The nanobody in this study covers a mixed surface on a bacterial cyclic nucleotide-binding domain-containing protein: exposed strands bearing aromatic side chains, helices rich in charged residues, and the start of the chain. Nothing here was measured, and all structures and effects on binding are computer predictions.

Target: MSTETADDKADEKTYRKALEVLFQTHGRTIQTKQTVFSEGDPGTEIFFIVSGAVSVYLGKGHSKRALWTLWAGEMFGEMALLDQMPRSASIEAALETRLVALDRKTFNQLIGKYPILAQKVIELMGKRMRKMDTQFKLETGYLKDLPQEQTYQPVNPAPKKPGAIR

Starting nanobody: QVQLQESGGGLVQAGGSLRLSCAVSGSTSSIYRMGWYRQAPGKQREFVASINRFGWKVYRDSVKGRFTISRDNAKNTVYLQMNSLKPEDTAVYYCNAREPAVFFFGGDPQYWGQGTQVTVSS

Predicted structure:
């Protein structure tokens, strides 16, 4: 909990300020349970969470499976910056949520004034690469000290099926 | 292994205040977010507030302006200051800690305390 550096804290303040400014011109407010985008949609915008939280899930109706929560200070939809790929998951607001939404052209124009945005995207990609490396090591038997499995706990849980695995 | 111990619950009159504490012990270096959930009898556990390692705070709408989450990194403790308490705030309050997911498709590992009872009388 206490391992962040002074540079990390300064970067976080710069990022938060940038998002508050950009919300004024590129902001969207999404009400609880509203969909931001659905699995399979064209991926045209990256989203930065200014306040609130969103749920990531797969499937529809009775097949809906929640994966994780993303909170204020995090981002999603970053593949829109690379190419036009279908969304790999659905995003729904778990709370009233303020987002900065940028398409690729707008993002590229804004990183000149707000280079912290590009830095945060690079950090996200690094985290994803580390997760893939960890998953590979576990699947090949290299790592054997996996923490106990834990189930997803949503911010605003929908009614759960009786006996759901936790 | 992460262990969470709540304290500070109790009985309070409506309009009163309580401060909950959650002491965190064990292997805490990868915890990126901590928070509070609550569960009233016969209801689902619901989110109350959370704070990440950089101080980004998120609140349930019904507690905004009344509750404040904070952390003391030196004591490895997270607090929930609850002001202007209402009878509907009555619940068992659970401390929660989150680590980053190990797998792309998995949820974040979570740890829970045993809970502390908060009762707000009218």
């Amino acid at each position: 909990m206490s391992t962040e550096t002074a540079d990390d804290k300064a970067d976080e303040k710069t990022y938060r300020k940038a998002l508050e400014v950009l919300f004024q011109t590129h902001g969207r407010t999404i009400q609880t349970k509203q969909t931001v985008f659905s699995e399979g949609d064209p991926g045209t915008e990256i989203f930065f969470i200014v306040s609130g939280a969103v749920s990531v899930y797969l499937g529809k109706g009775h097949s809906k499976r929640a994966l994780w929560t993303l909170w204020a200070g995090e981002m999603f939809g970053e593949m829109a910056l690379l190419d036009q790929m279908p969304r790999s998951a659905s995003i729904e607001a778990a709370l009233e949520t303020r987002l900065v939404a940028l398409d690729r052209k707008t993002f590229n124009q804004l990183i000149g004034k707000y280079p912290i945005l590009a830095q945060k995207v690079i950090e996200l990609m690094g985290k994803r690469m580390r997760k893939m490396d960890t998953q590979f090591k576990l699947e090949t038997g290299y790592l054997k000290d996996l923490p106990q499995e834990q189930t997803y706990q949503p911010v605003n849980p929908a009614p759960k099926k009786p006996g759901a695995i936790r | 292994q992460v262990q969470l111990q709540e304290s500070g619950g109790g009985l309070v009159q409506a309009g009163g205040s309580l401060r909950l504490s959650c002491a965190v012990s064990g292997s805490t270096s990868s915890i990126y977010r901590m928070g509070w959930y609550r569960q009233a009898p016969g209801k689902q556990r619901e989110f109350v507030a959370s704070i990440n390692r950089f101080g980004w705070k998120v609140y349930r709408d019904s507690v905004k302006g009344r509750f404040t989450i904070s952390r003391d990194n030196a004591k490895n403790t997270v607090y929930l200051q609850m002001n202007s308490l209402k009878p509907e705030d009555t619940a068992v309050y659970y401390c929660n800690a989150r680590e980053p997911a190990v797998f792309f498709f998995g949820g974040d590992p979570q740890y829970w305390g045993q809970g502390t009872q908060v009762t707000v009388s009218s």

Residues are numbered sequentially along each chain, not by an antibody scheme. Each step makes several swaps in the nanobody and is compared with the reference, the best design so far. Initially, the nanobody's Phe47, Val58, Arg33 and Arg98 gather around target Trp71, while its CDR3 loop reaches the helix carrying target Gln135.

## Step 1: CDR1 and CDR3

With p.Ile31Phe and p.Arg33Tyr in CDR1 and p.Ala101Trp in CDR3, the design ranks far lower. Nanobody Arg33 lies against target Trp71 in the reference, and Ala101 grazes target Lys131. The new aromatic rings may not fit, but the variant has no reliable pose in which to check.

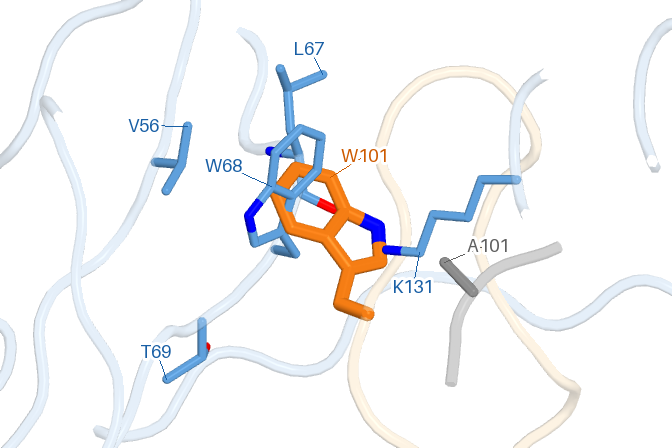
The p.Ala101Trp swap overlaid on the reference pose near target Trp68 and Lys131, with the old side chain gray, the new one orange and target residues blue. Only one of the repeated predictions is pictured each time, with dashes for its possible hydrogen bonds; the text goes by what most predictions agree on, which may be fewer bonds.

## Step 2: All three loops

The swaps p.Met34Tyr (CDR1), p.Ser50Arg (CDR2) and p.Gly107Ser (CDR3) give a much poorer predicted binder. In the reference, these positions meet target Met1, Trp71 and Leu67 respectively, the latter two only lightly. Every replacement is larger, so crowding is plausible, though the variant cannot be placed with confidence.

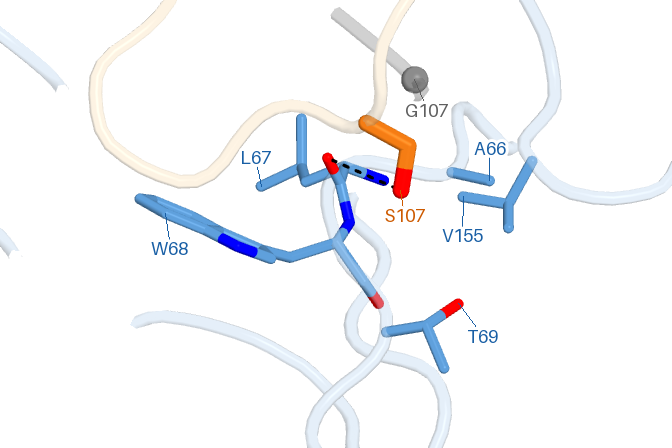
The p.Gly107Ser swap with target Leu67, Trp68 and Thr69.

## Step 3: The CDR2 aromatics

Predicted affinity falls sharply with p.Phe54Trp and p.Trp56Ile in CDR2 plus p.Gly106Asn in CDR3. Nanobody Trp56 normally hydrogen-bonds to target Glu12 and nestles among Tyr15, Arg16 and Val50. Isoleucine has neither its broad ring nor its hydrogen-bond donor. That loss is a likely contributor, although no dependable pose emerges.

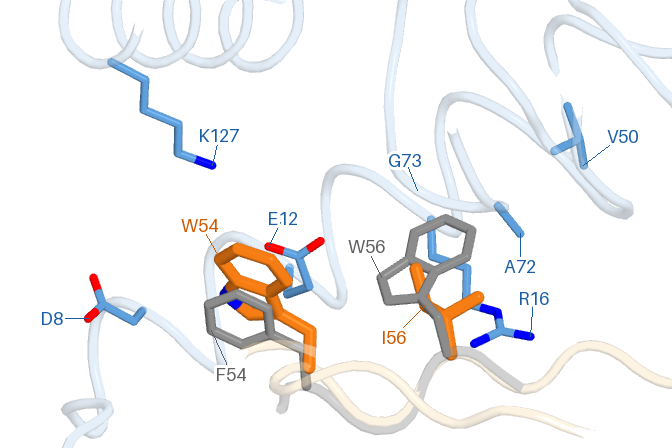
The p.Trp56Ile and p.Phe54Trp swaps overlaid on the reference pose near target Glu12, Arg16 and Val50.

## Step 4: A hydroxyl and prolines

Combining p.Phe54Tyr in CDR2 with p.Arg98Pro and p.Tyr111Pro in CDR3 is predicted to weaken binding greatly. The nanobody shifts: Tyr54 keeps target Asp8 and Glu12 but loses Glu4, and Pro98 gives up arginine's contact with target Trp71. Position 111 makes no steady contact either way, yet prolines could distort the base of the loop.

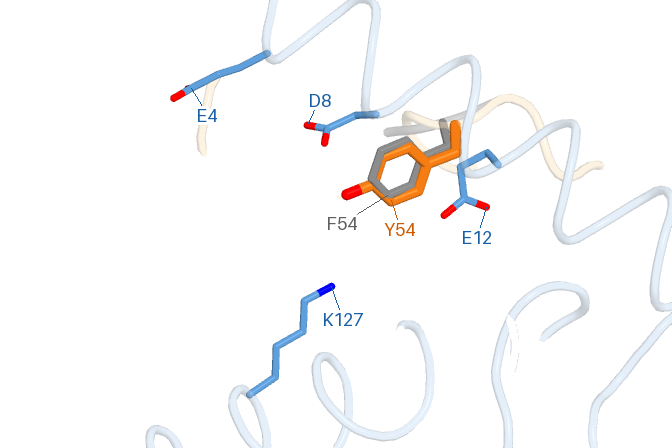
The p.Phe54Tyr swap with target Glu4, Asp8 and Glu12.

## Step 5: Positions 53, 54 and 110

A design carrying p.Arg53Trp and p.Phe54Tyr in CDR2 and p.Gln110Ser in CDR3 ranks far lower. Its pose is too uncertain to read. Nanobody Arg53 sits near target Glu4 in the reference, so tryptophan may remove a useful positive charge. Tyr54 recurs from step 4, but again it is not tested alone.

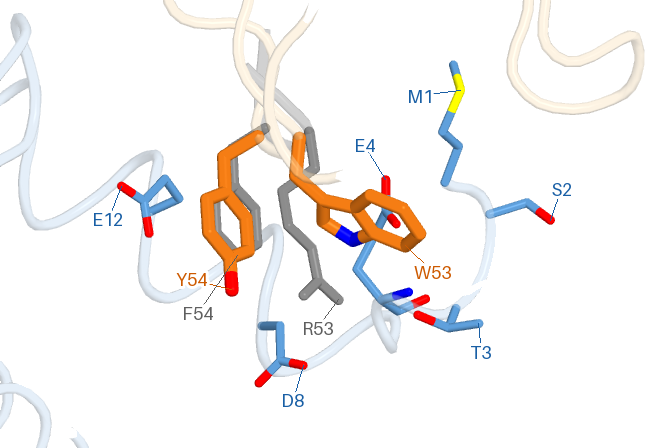
The p.Phe54Tyr and p.Arg53Trp swaps overlaid on the reference pose near target Glu4, Asp8 and Glu12.

## Step 6: Positions 32, 101 and 104

With p.Tyr32Lys in CDR1 and p.Ala101Pro and p.Phe104Tyr in CDR3, predicted affinity rises. Nanobody Phe104 only brushes target Trp68 and Gln135. In the shifted pose, Tyr104 packs against target Trp68, Arg128 and Met132, and hydrogen-bonds to Arg128. Tyrosine's ring and polar tip suit such a mixed patch.

Nanobody Pro101 may stiffen the loop, while Lys32 makes no steady contact. The credit cannot be divided, and all three swaps enter the reference.

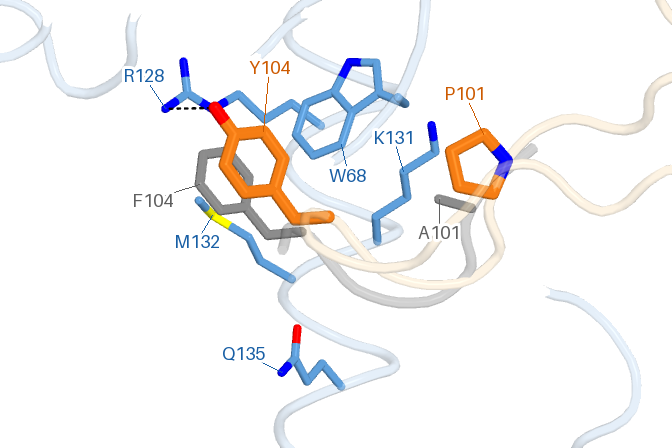
The p.Phe104Tyr and p.Ala101Pro swaps with target Trp68, Arg128, Lys131 and Met132.

## Step 7: Positions 29, 58 and 103

The swaps p.Ser29Asn (CDR1), p.Val58Ile (CDR2) and p.Phe103His (CDR3) leave predicted affinity about level. Nanobody Asn29 adds a hydrogen bond to target Ser2, and Ile58 reaches target Ala72. His103 keeps phenylalanine's contacts with target Gln135 and Leu138 and adds a hydrogen bond to Gln135. However, nanobody Tyr104 loses its packing against target Arg128. Extra contacts need not mean a better design, and the reference stays.

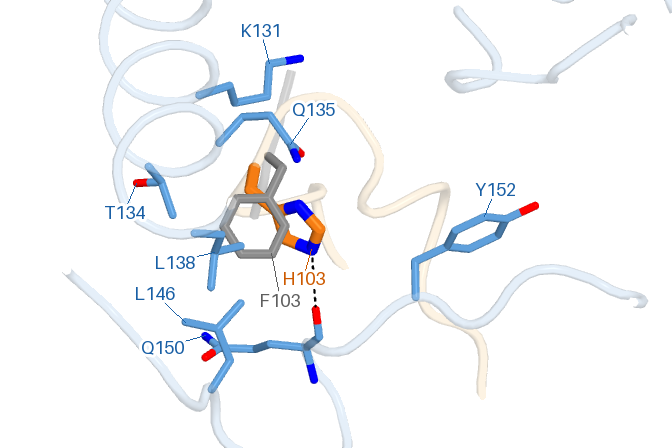
The p.Phe103His swap with target Thr134, Gln135 and Leu138.

## Step 8: Positions 100, 102 and 103

Changing CDR3 by p.Pro100Asp, p.Val102Pro and p.Phe103Tyr gives a better predicted binder. Where nanobody Pro100 had no steady partner, Asp100 forms salt bridges with target Lys127 and Lys131, matching the helix's positive charge. Tyr103 adds target Thr134 to its packing, while Pro102, like valine, touches only lightly.

Nanobody Tyr104 stops packing against target Arg128 but gains a backbone hydrogen bond with Lys131, and nanobody Phe105 gains one to target Gln135. The loop appears better seated, though no swap is isolated. This design becomes the reference.

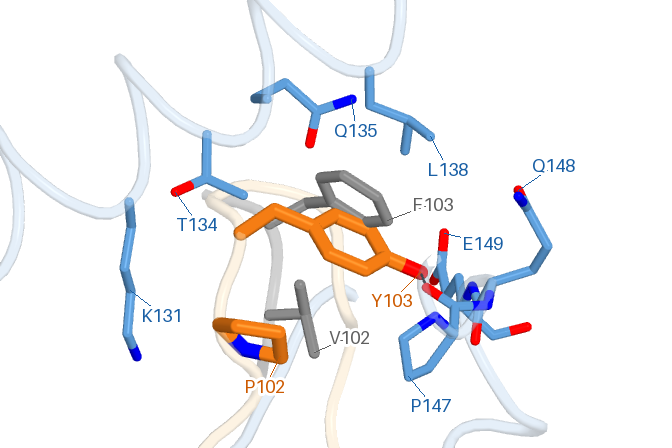
The p.Phe103Tyr and p.Val102Pro swaps with target Lys131, Thr134, Gln135 and Leu138.

## Step 9: Positions 55, 100 and 104

Introducing p.Gly55Met in CDR2 with p.Asp100Tyr and p.Tyr104Lys in CDR3 is predicted to weaken binding severely. Nanobody Tyr100 cannot form the salt bridges, and Lys104 loses all of tyrosine's steady contacts, perhaps repelled by the basic helix. The pose moves, while Met55 merely grazes target Arg16, as glycine does.

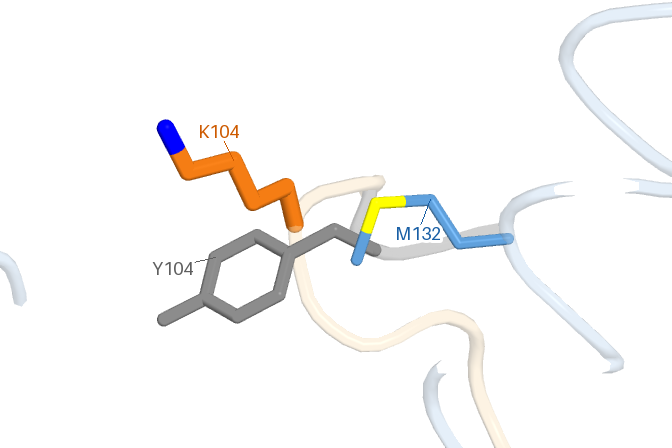
The p.Tyr104Lys swap near target Met132, with the old nanobody overlaid on the new pose.

## Step 10: Positions 102, 104 and 109

The CDR3 swaps p.Pro102Asn, p.Tyr104Trp and p.Pro109Leu produce a design that ranks lower. Of tyrosine's partners, nanobody Trp104 keeps only target Gln135, suggesting that a larger ring fits less well. As the pose shifts, nanobody Asp100 loses its salt bridge to target Lys131. Asn102 and Leu109 offer only glancing contacts.

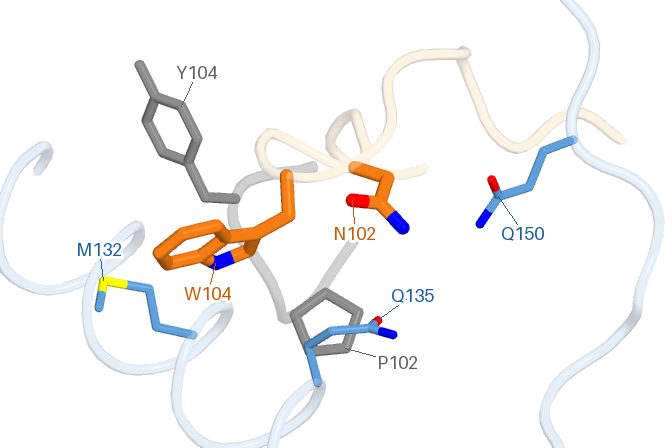
The p.Tyr104Trp and p.Pro102Asn swaps near target Met132 and Gln135, with the old nanobody overlaid on the new pose.

## Step 11: Positions 28, 52 and 100

Predicted affinity falls steeply with p.Thr28Val (CDR1), p.Asn52Ile (CDR2) and p.Asp100Gln (CDR3). Valine lacks the hydroxyl with which nanobody Thr28 can bond to the backbone of target Met1, and glutamine lacks the charge for the target's lysines. Nanobody Asn52 only skims target Ala72. Without a trustworthy pose, these explanations remain tentative.

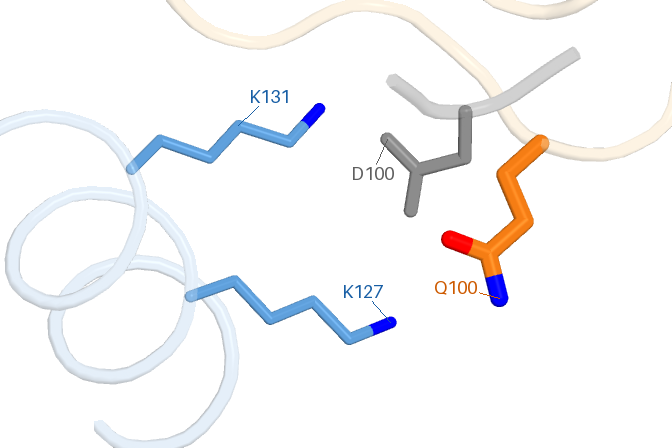
The p.Asp100Gln swap with target Lys127 and Lys131.

## Step 12: Positions 33, 106 and 111

With p.Arg33Asn in CDR1 and p.Gly106Leu and p.Tyr111Arg in CDR3, the nanobody is a poorer predicted binder. Its Asn33 still meets target Trp71 but lacks arginine's hydrogen bond to the target Ala72 backbone. Nanobody Tyr104 also loses its backbone bond to target Lys131. New contacts, from nanobody Leu106 to target Gln148 and from nanobody Lys32 to target Glu74, apparently fail to compensate.

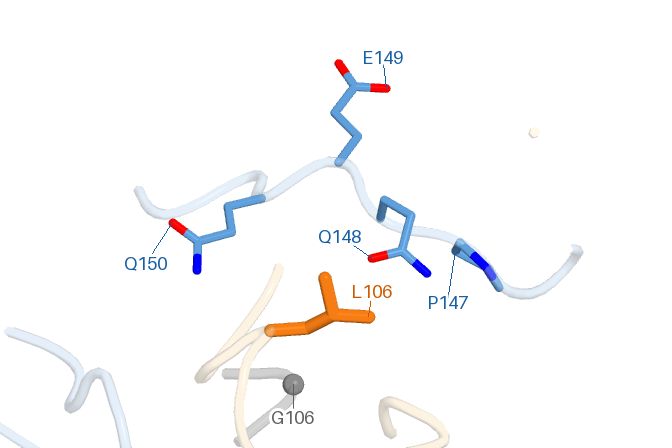
The p.Gly106Leu swap with target Pro147, Gln148 and Glu149.

## Step 13: The CDR3 tyrosines

Making p.Tyr103Arg, p.Tyr104Asp and p.Tyr111Met in CDR3 is predicted to weaken binding. Nanobody Arg103 leaves the helix for target Trp68 and a salt bridge with Glu78, while Asp104 only brushes target Trp68. Met111 has no steady partner. The new charge pair seems a poor trade for aromatic packing along the helix.

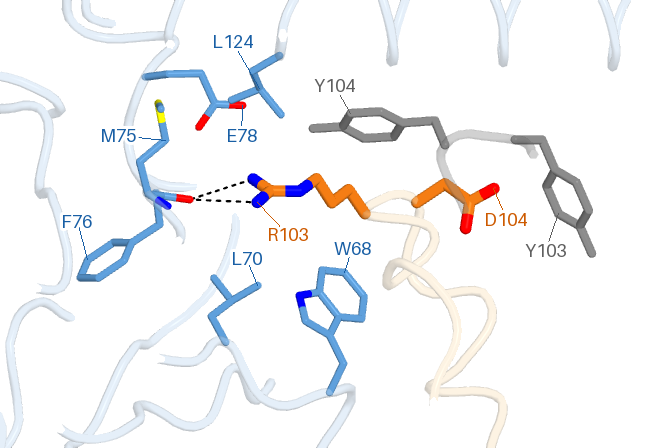
The p.Tyr103Arg and p.Tyr104Asp swaps near target Trp68 and Glu78, with the old nanobody overlaid on the new pose.

## Step 14: Positions 52, 58 and 103

The combination of p.Asn52Trp and p.Val58Phe in CDR2 with p.Tyr103Leu in CDR3 ranks far lower. No convincing pose is found. Nanobody Val58 sits against target Gly52 and Trp71, where isoleucine fits in step 7 but a ring may be too large. Trp52 adds bulk nearby, and Leu103 removes a ring from the helix contact.

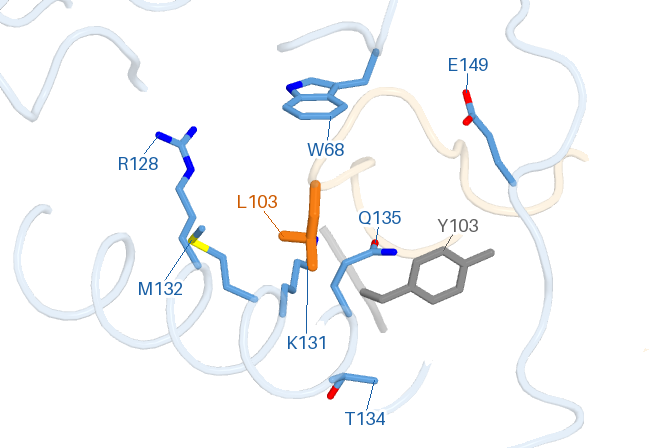
The p.Tyr103Leu swap overlaid on the reference pose near target Lys131, Thr134 and Gln135.

## Step 15: Positions 29, 57 and 105

Predicted affinity is essentially unchanged by p.Ser29Arg (CDR1), p.Lys57Arg (CDR2) and p.Phe105Trp (CDR3). Nanobody positions 29 and 105 keep their hydrogen bonds to target Ser2 and Gln135 despite a shifted pose. Both bonds use the backbone, which may explain the tolerance. Trp105 also reaches target Trp68, while Arg57 makes no steady contact. The reference stays.

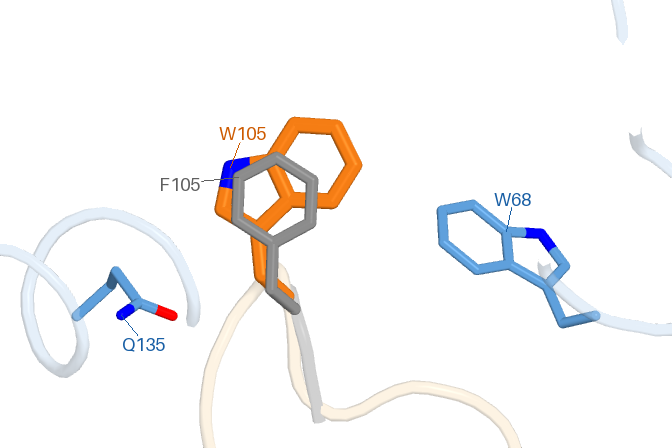
The p.Phe105Trp swap with target Trp68 and Gln135.

## Step 16: Positions 107 to 109

The CDR3 swaps p.Gly107Arg, p.Asp108Val and p.Pro109Gln make a much poorer predicted binder. Local changes are modest: Val108 still rests on target Trp68, and Arg107 loses only glycine's light contacts. Yet the pose shifts, separating nanobody Arg98 from target Trp71 and breaking the salt bridge from Asp100 to target Lys131. This stretch may shape the whole loop.

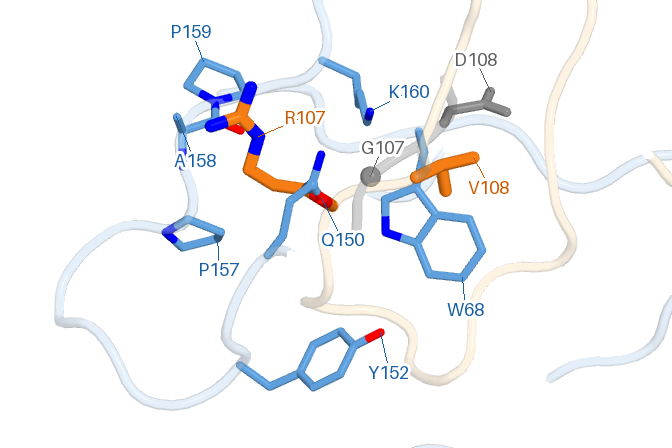
The p.Gly107Arg and p.Asp108Val swaps with target Trp68, Gln150 and Tyr152.

## Step 17: Positions 54, 105 and 107

With p.Phe54Gly in CDR2 and p.Phe105Thr and p.Gly107Pro in CDR3, the design ranks far lower. Nanobody Gly54 has no ring to lay against target Glu4 and Glu12. Thr105 loses both packing and hydrogen bonding to target Gln135, possibly because proline restricts the nearby backbone. Both loops thus lose contacts as the pose moves.

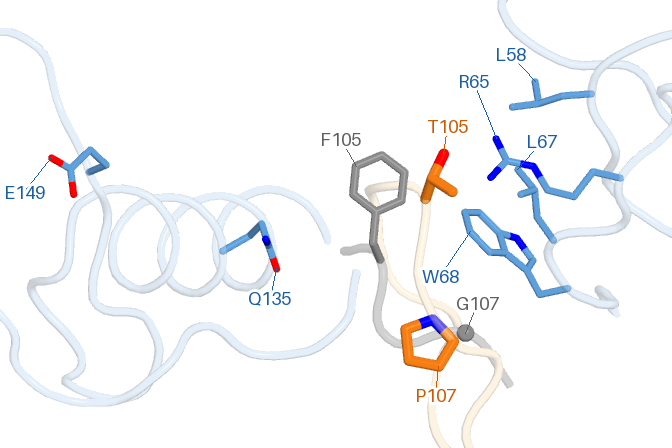
The p.Phe105Thr and p.Gly107Pro swaps with target Leu67, Trp68 and Gln135.

## Step 18: Positions 28, 54 and 108

Together, p.Thr28Ile (CDR1), p.Phe54Lys (CDR2) and p.Asp108Ala (CDR3) are predicted to weaken binding greatly. Nanobody Ile28 loses the hydrogen bond to target Met1, and Ala108 leaves target Trp68. Lysine might seem suited to the acidic patch at position 54, but it packs against target Glu12 without a salt bridge and approaches the like charge of target Lys120.

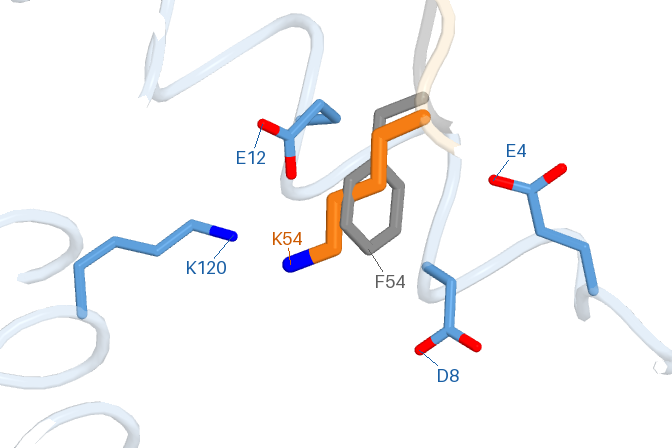
The p.Phe54Lys swap with target Glu4, Asp8, Glu12 and Lys120.

## The resulting design

The best design is the reference from step 8, carrying p.Tyr32Lys, p.Pro100Asp, p.Ala101Pro, p.Val102Pro, p.Phe103Tyr and p.Phe104Tyr. It ranks far higher than the starting nanobody, and its interface is predicted with confidence.

Final nanobody: QVQLQESGGGLVQAGGSLRLSCAVSGSTSSIKRMGWYRQAPGKQREFVASINRFGWKVYRDSVKGRFTISRDNAKNTVYLQMNSLKPEDTAVYYCNAREDPPYYFGGDPQYWGQGTQVTVSS

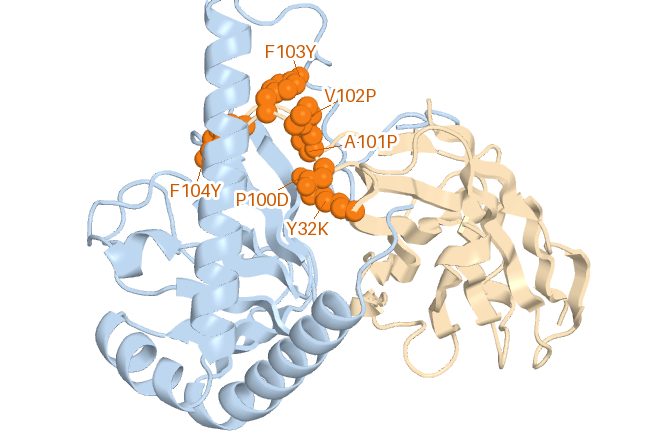
The whole final complex, with the target pale blue, the nanobody pale orange and side chains that differ from the start as orange spheres.

## What this target wants

Along the target's basic helix, the predictions favor an acidic residue at nanobody position 100, facing Lys127 and Lys131. They favor tyrosine at 104, against target Trp68 and Met132, with aromatic rings at 103 and 105 beside target Gln135.

Elsewhere, they favor keeping nanobody Phe54 and Trp56 against the target's first helix, and Arg33, Phe47, Arg98 and a modest hydrophobic residue at 58 around target Trp71. Nanobody Thr28 supplies a hydrogen bond to the target's N-terminus.

Because swaps come in groups, the warnings are inferences: avoid replacing nanobody Phe54 or Gly107, neutralizing Asp100, putting a charge or tryptophan at 104, or crowding the target's strands. New contacts seem unlikely to help if they unseat CDR3 from the helix.